Reshaping a minibinder against a MarR family regulator

The target was a MarR family transcriptional regulator from Alphaproteobacteria. Its site combined a helical face bearing aromatic and charged side chains, a glycine-rich loop and a neighboring lysine-bearing helix.

Target sequence: MSAISRHAAATSVPDDAGSDAGDDGRLSAIPQIALGPLATSLGFHLRLAQIRAFDAFFAAFAEEGLQPGGFSVLITIGENPGIRQGVLAAALMIKRSHMAKIVQGFGEAGLIERRVPPDDRRAVELTLTGDGHRLVEAKRAKFRQHEQASAACLTPDERQTLFALLRKLNGL

Starting binder, 83 residues: MLSFRERQMRRFKRELRRFLRRYLRRRRRNGPSNRLLYDFYRRVFRYLIDNIFSNDALQHFFSFMIFMSATTDEDDLLDFVDD

The two are predicted to dock like this:
Amino acid sequence: MSAISRHAAATSVPDDAGSDAGDDGRLSAIPQIALGPLATSLGFHLRLAQIRAFDAFFAAFAEEGLQPGGFSVLITIGENPGIRQGVLAAALMIKRSHMAKIVQGFGEAGLIERRVPPDDRRAVELTLTGDGHRLVEAKRAKFRQHEQASAACLTPDERQTLFALLRKLNGL
Amino acid sequence: MLSFRERQMRRFKRELRRFLRRYLRRRRRNGPSNRLLYDFYRRVFRYLIDNIFSNDALQHFFSFMIFMSATTDEDDLLDFVDD
Repeated sequence: MSAISRHAAATSVPDDAGSDAGDDGRLSAIPQIALGPLATSLGFHLRLAQIRAFDAFFAAFAEEGLQPGGFSVLITIGENPGIRQGVLAAALMIKRSHMAKIVQGFGEAGLIERRVPPDDRRAVELTLTGDGHRLVEAKRAKFRQHEQASAACLTPDERQTLFALLRKLNGL
Repeated sequence: MLSFRERQMRRFKRELRRFLRRYLRRRRRNGPSNRLLYDFYRRVFRYLIDNIFSNDALQHFFSFMIFMSATTDEDDLLDFVDD
């Protein structure tokens, strides 16, 4: 759904009534335009890539109910059983007060358990419940499938290079 | 007197609340659906991209999406927006 398609003056598309009772209203391939100085603008390319990635994610997951924020919290707990709530908040860059509300919500939903260690009553340690594990595993395959399909115009080597460069650019 | 960052965050919270109230009305009328939820998220994200460059607003929205995945209670959601 690349929406470079233009209405009016630039396109007088021939009325293709010669094709049979096929799909009219389908978008055609969109021609490349000259970018001029934007061709080397990092901000321009990153903005376009972000919009395309976000639209692709929502198109792929609108019917599946994958919620990326909640998934990141649950997957991190699953990869780090017993993680301290404060450590989780720091790792995901979430304010401690917000994390406390999030953890309470997932606990009430039956997806995580909270444990206060006997030797440190101020700590809260987090693990997934059986339902939490089941949810993460059910969503993991779909997330991986989406990631493999995203940027399908790139070869696997090109994808790997892109991610390495993006990590370097972001100081990761 | 509010700083620029405080005014931007107050504006974002006001708009997030408006988007959320629209979503909640639709959810009450039509029942919950993933399409309705993702339309809401897409609208907020587009607003952020178009109107505000703010790490604080992005972090607040990210935290809200996580909270929303953990609860459906309307009063809790509206209260979270203002935190």

All structures and binding outcomes here were computed, not measured. The binder's second helix initially lay along target F54, D55 and F58, while its third and fourth helices met target H98, K101 and I102. Each round edited the running best and was compared with it.

Round 1 tried F62Y in the third helix, and predicted binding appeared unaffected. Neither ring held a steady contact with the target, so the added hydroxyl seemingly had little to act on. The edit was not kept.

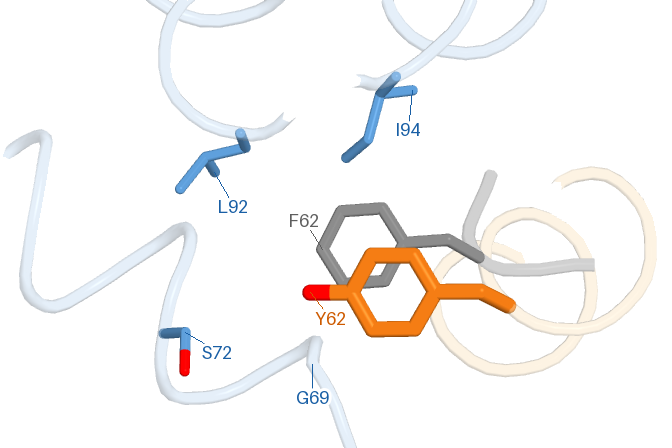
F62Y near target G69, S72, L92 and I94, with the old side chain gray, the new one orange and target residues blue. Throughout, dashed lines are the polar contacts of just the one model drawn; a bond that most other predictions lack is treated as absent in the text.

Round 2 tried F45I+F67R+F80A, which, per the model, probably impaired recognition of the target. Binder F45 had rested against target Q50 and F54, F67 against K101 and I102, and F80 against H98 and K101. With all three rings gone, the variant could not be placed reliably, so no particular edit could be blamed. It was dropped.

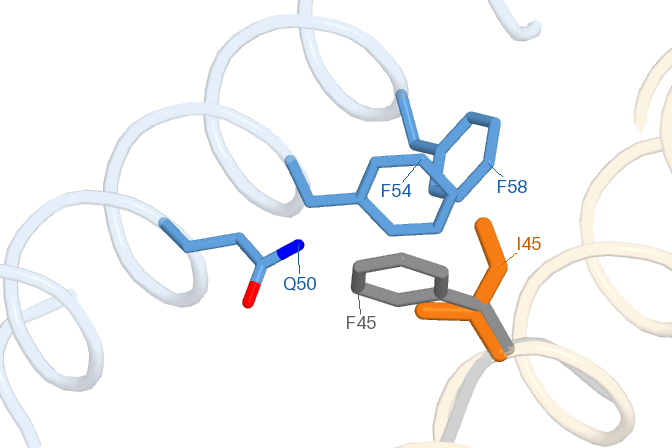
F45I laid onto the earlier pose, beside target Q50, F54 and F58.

Round 3 tried Y41H in the second helix, and our model estimated that binding did not change. Histidine still touched target F58 and added a hydrogen bond to target Q67, but binder Y38 and R42 each lost some packing, perhaps offsetting the gain. Tyrosine stayed.

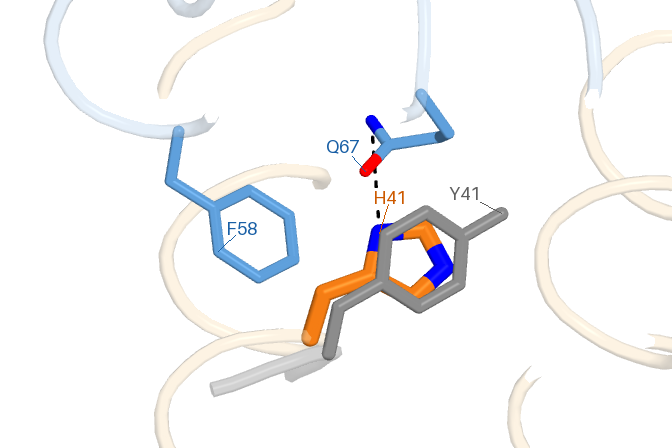
Y41H with target F58 and Q67.

Round 4 brought the S63D variant, which was predicted to bind better. This third-helix serine had only leaned on target H98. Aspartate hydrogen-bonded to H98 and the backbone of target K95, and also touched I94. Its carboxylate, a strong hydrogen-bond acceptor, likely suited these polar groups. The variant became the running best.

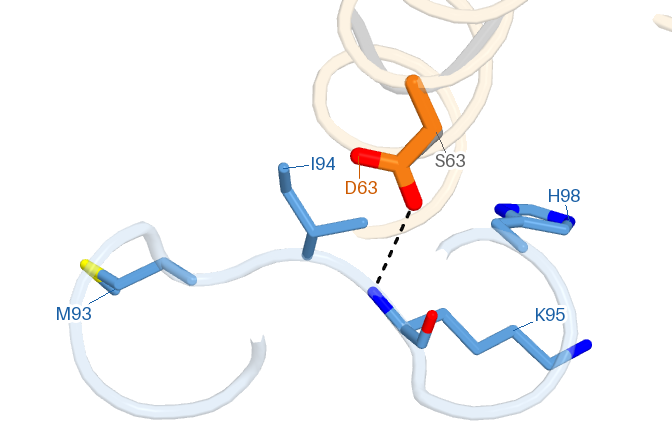
S63D with target M93, I94, K95 and H98, the old binder laid onto the new pose.

Round 5 tried I52G+S54E, which was predicted to be beneficial for binding. Neither loop position had held a steady contact; afterward G52 only grazed target R47, and E54 still had no partner. Between them, however, binder F53 now lay against R47, perhaps because the loop could bend differently. Both edits were carried forward, their shares unknown.

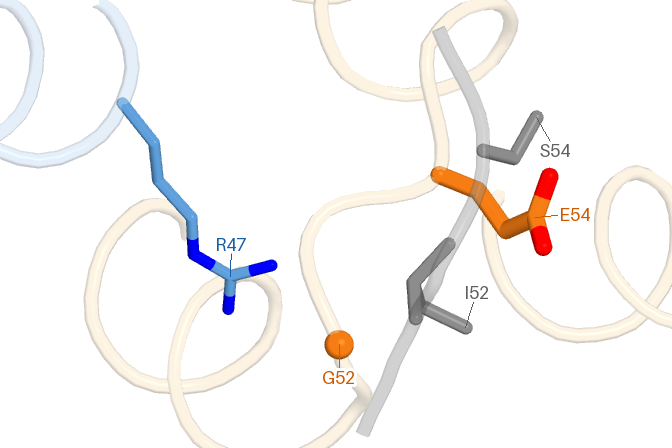
I52G+S54E near target R47, the old binder laid onto the new pose.

Round 6 tried F62Y+I66N+A70V in the third helix, and modelled binding appeared diminished. Binder position 62 lost a contact it had acquired with target F54, while V70 kept alanine's partners, target G105 and F106. N66 bonded to the backbone of target G70 but gave up V73 and I94. A polar amide plausibly fitted that greasy patch poorly, though I66N was never tested alone. The set was discarded.

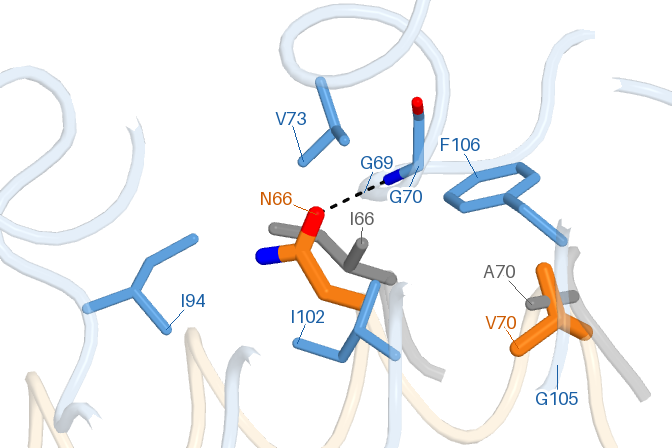
I66N+A70V with target G69, G70, V73, I94, I102, G105 and F106.

Round 7 tried Y38E+D83S, which, per the model, probably enhanced recognition. In the second helix, Y38 had spread over target F58, F61 and A62, whereas E38 touched only F58, a residue that binder R42 now regained. At the binder's tail, serine gave up contacts with target K95 and K101, including a salt bridge, and hydrogen-bonded to H98. These contacts did not readily explain the gain, but both edits joined the running best.

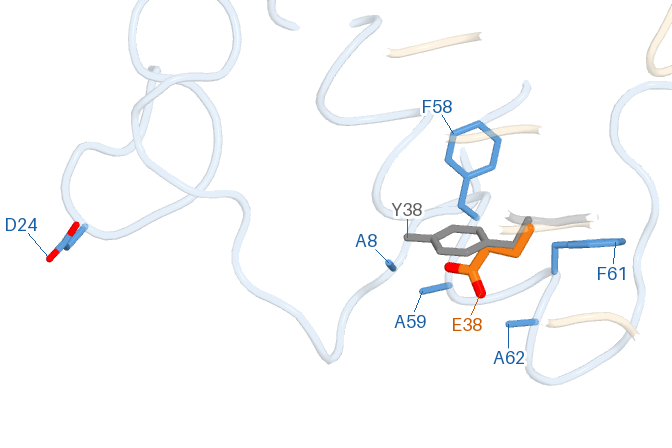
Y38E with target F58, A59, F61 and A62, along with A8 and D24.

Round 8 tried N30E+Y41L+S69D, and our model estimated that it boosted binding. Position 30, in the first helix, stayed off the target, and L41 kept tyrosine's contacts with target F58, F61 and P68. In the third helix, S69 had merely touched target Q67, but D69 hydrogen-bonded to the backbone of target G69, G70 and F71. Binder M65 also gained a backbone bond to G69. Exposed backbone amides suit a carboxylate, making S69D a plausible but unisolated contributor. All three edits were kept.

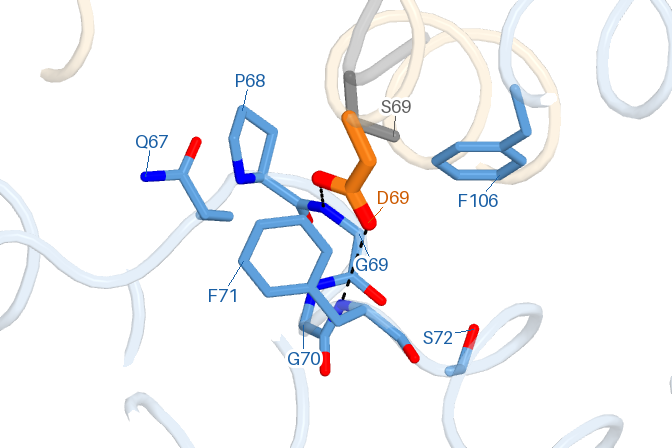
S69D with target Q67 through S72 and F106.

Round 9 restored the terminal aspartate with S83D, and this variant was predicted to bind about the same. It traded the hydrogen bond to target H98 for a salt bridge with K101, apparently an even exchange. That hinted that Y38E had mattered more in round 7, although the background had since changed. Serine was retained.

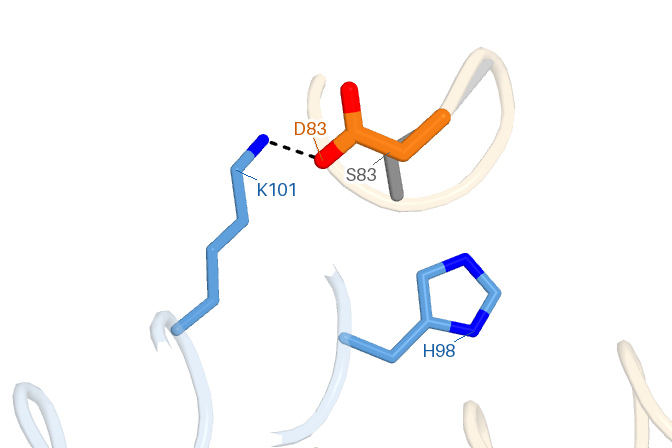
S83D with target H98 and K101.

Round 10 tried L37D+F53L+F67Y, a combination computed to be detrimental to binding. In the second helix, L37 had covered target F61 and P68, whereas D37 only brushed Q67. L53 kept target R47 but lost Q50 and I51, and Y67 preserved phenylalanine's contacts. Reduced nonpolar coverage may have been the cost, and the edits were dropped.

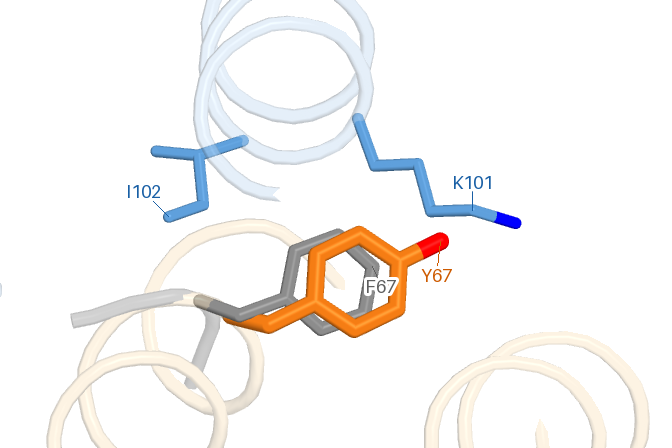
F67Y with target K101 and I102.

Round 11 tried N34R+F80M, and predicted binding appeared weaker. In the second helix, N34 had touched target F61 and bonded to its backbone; arginine reached E64 and G65 instead. M80 kept the ring's partners, target H98 and K101. Binder L41 also slipped off target P68, suggesting a disturbed fit that could not be assigned to either edit. Neither was kept.

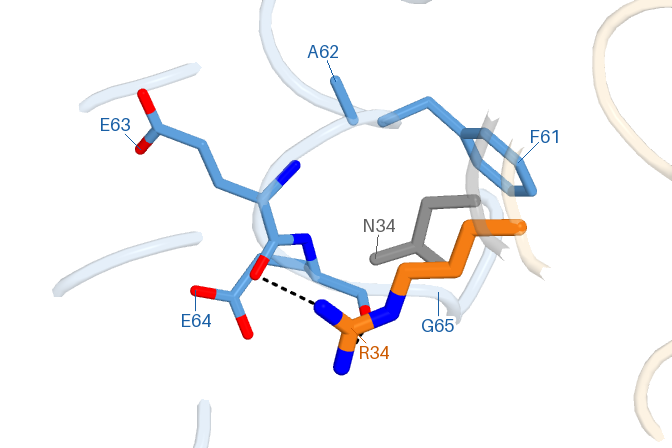
N34R with target F61 through G65.

Round 12 tried R42K in the second helix, which, per the model, probably impaired recognition severely. Arginine had formed a salt bridge with target D55 and a hydrogen bond to its backbone while lying against F58. Lysine kept only the F58 contact, and binder L37 and L41 left target P68. Positive charge was apparently not enough without arginine's reach and broad hydrogen-bonding head. Arginine stayed.

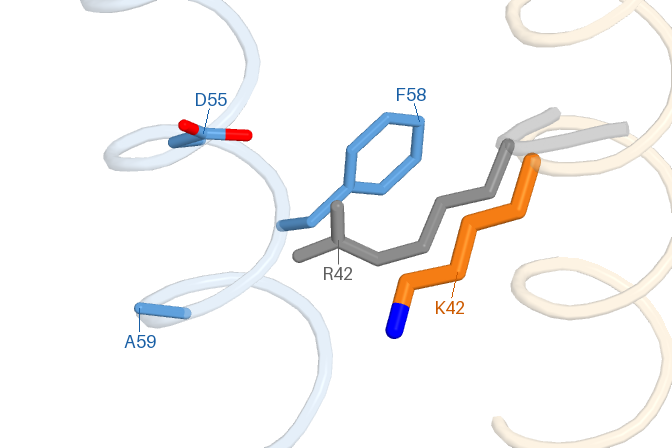
R42K with target D55, F58 and A59.

Round 13 tried F45N, and our model estimated that it left binding unchanged. This second-helix ring had touched target I51, F54 and F58, while asparagine reached only F58. Those extra contacts evidently added little in this background, and the running best stood.

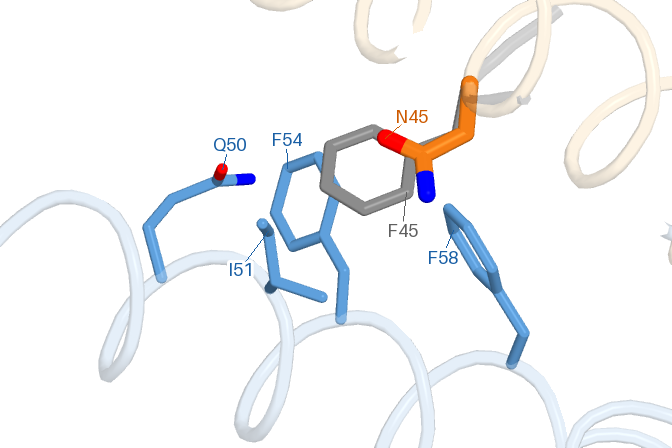
F45N with target Q50, I51, F54 and F58.

Round 14 brought the E38R+F45W+F80H variant, which was predicted to bind far worse. R38 exchanged target F61 for A62, W45 exchanged F58 for Q50, and H80 lost K101. Binder R42's salt bridge and M65's backbone bond also vanished. The larger side chains may have displaced the second helix, but their effects were not separated. The variant was rejected.

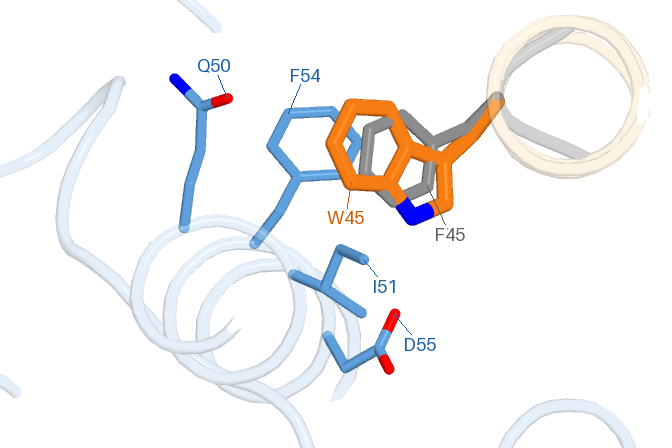
F45W with target Q50, I51, F54 and D55, the old binder laid onto the new pose.

Round 15 tried E38Y+F53Y+A70P, which was computed to be highly detrimental to binding. Y38 gained backbone hydrogen bonds to target F61, L66 and Q67, but Y53 and P70 lost all steady contact, and binder M65 and D69 lost their bonds to target G69. Proline often distorts helices and may have contributed. None of the edits was kept.

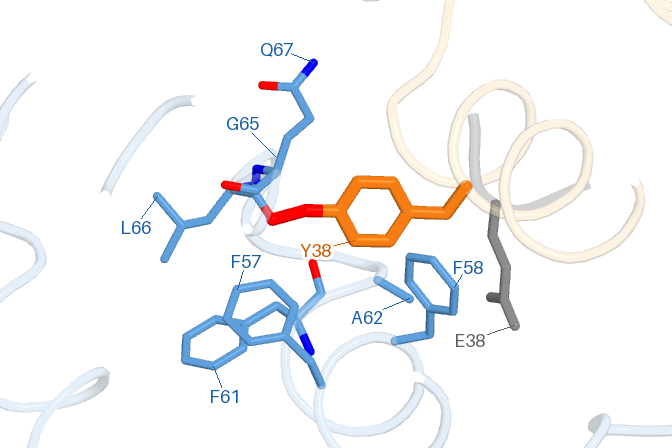
E38Y with target F57, F58, F61, A62, G65, L66 and Q67.

Round 16 tried L41D+R42H, and modelled binding appeared greatly diminished. D41 hydrogen-bonded to target Q67 but abandoned F61 and P68. H42 left target D55 and F58 for D24 and G25. The result echoed the earlier loss of this arginine, though L41D could also have contributed. The pair was discarded.

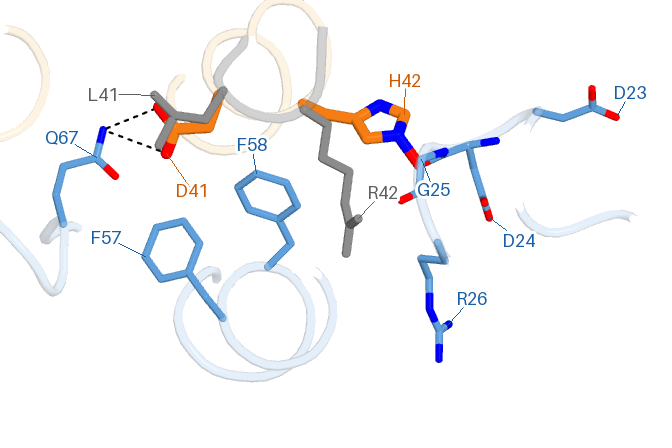
L41D+R42H with target D23 through R26, F57, F58 and Q67.

Round 17 tried E38Y+L41Y+S83D, which, per the model, probably impaired recognition sharply. Y38 moved off target F58 toward A62 and P68, Y41 lost F61, and D83 regained its K101 salt bridge. Binder M65 and M68 came away from the target's glycine-rich loop. Since S83D alone had been neutral, suspicion fell on the tyrosines, which perhaps crowded that loop. The running best was unchanged.

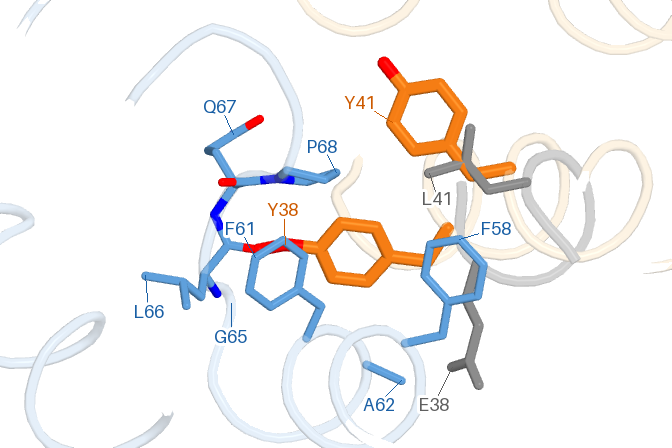
E38Y+L41Y with target F58, F61, A62 and G65 through P68.

Round 18 tried E38M, and our model estimated no change in binding. Methionine kept target F58 and exchanged F61 for A62, so negative charge seemed dispensable here. Binder R42 lost its salt bridge but kept its backbone bond to target D55, suggesting that the bridge alone did not explain arginine's value. Glutamate stayed.

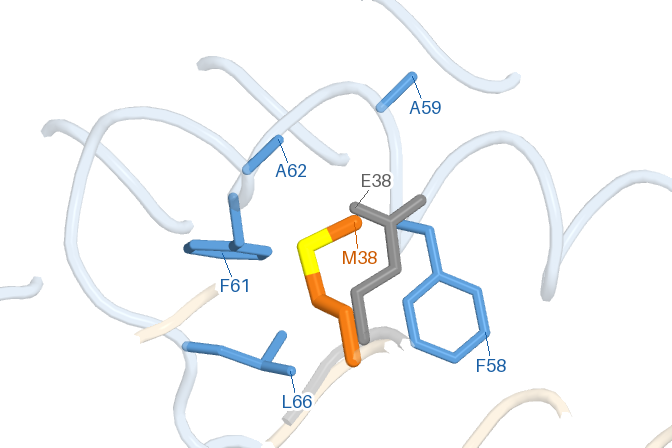
E38M with target F58, A59, F61, A62 and L66.

The best design overall came from round 8 and carried N30E+Y38E+Y41L+I52G+S54E+S63D+S69D+D83S. It was predicted to bind far better than the start, with a confidently modelled interface.

Final sequence: MLSFRERQMRRFKRELRRFLRRYLRRRRREGPSNRLLEDFLRRVFRYLIDNGFENDALQHFFDFMIFMDATTDEDDLLDFVDS

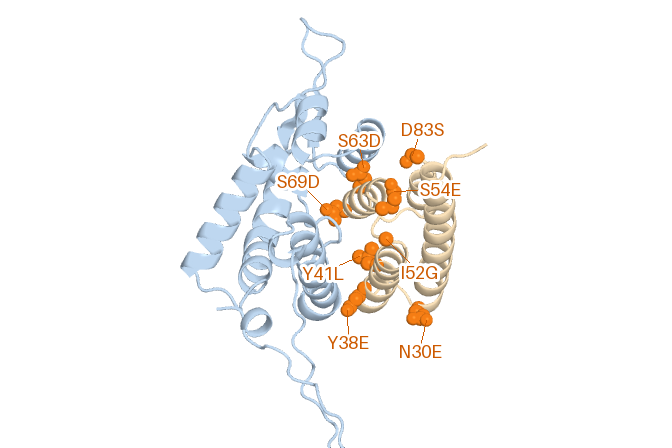
The final complex, with the target pale blue, the binder pale orange and side chains that differ from the start as orange spheres.

For this target, the predictions favor polar anchors set among nonpolar contacts. The clearest evidence supports arginine at binder position 42, facing target D55, and aspartate at 63, facing target H98 and the K95 backbone. From combined edits, they more tentatively favor aspartate at 69 against the glycine-rich loop, leucines at 37 and 41 over target F61 and P68, phenylalanine at 53 beside target R47, isoleucine at 66 against target V73, I94 and I102, and alanine at 70.

The predictions accept flexible glutamate or methionine at binder position 38, asparagine or phenylalanine at 45, and serine or aspartate at 83. They argue against replacing R42, even with lysine, and less firmly against paired tyrosines at 38 and 41, aspartate or asparagine at 37, 41 or 66, and proline at 70. They favor keeping the binder close against the target's glycine-rich loop, since every variant that lost the backbone bond between binder M65 and target G69 was predicted to bind worse.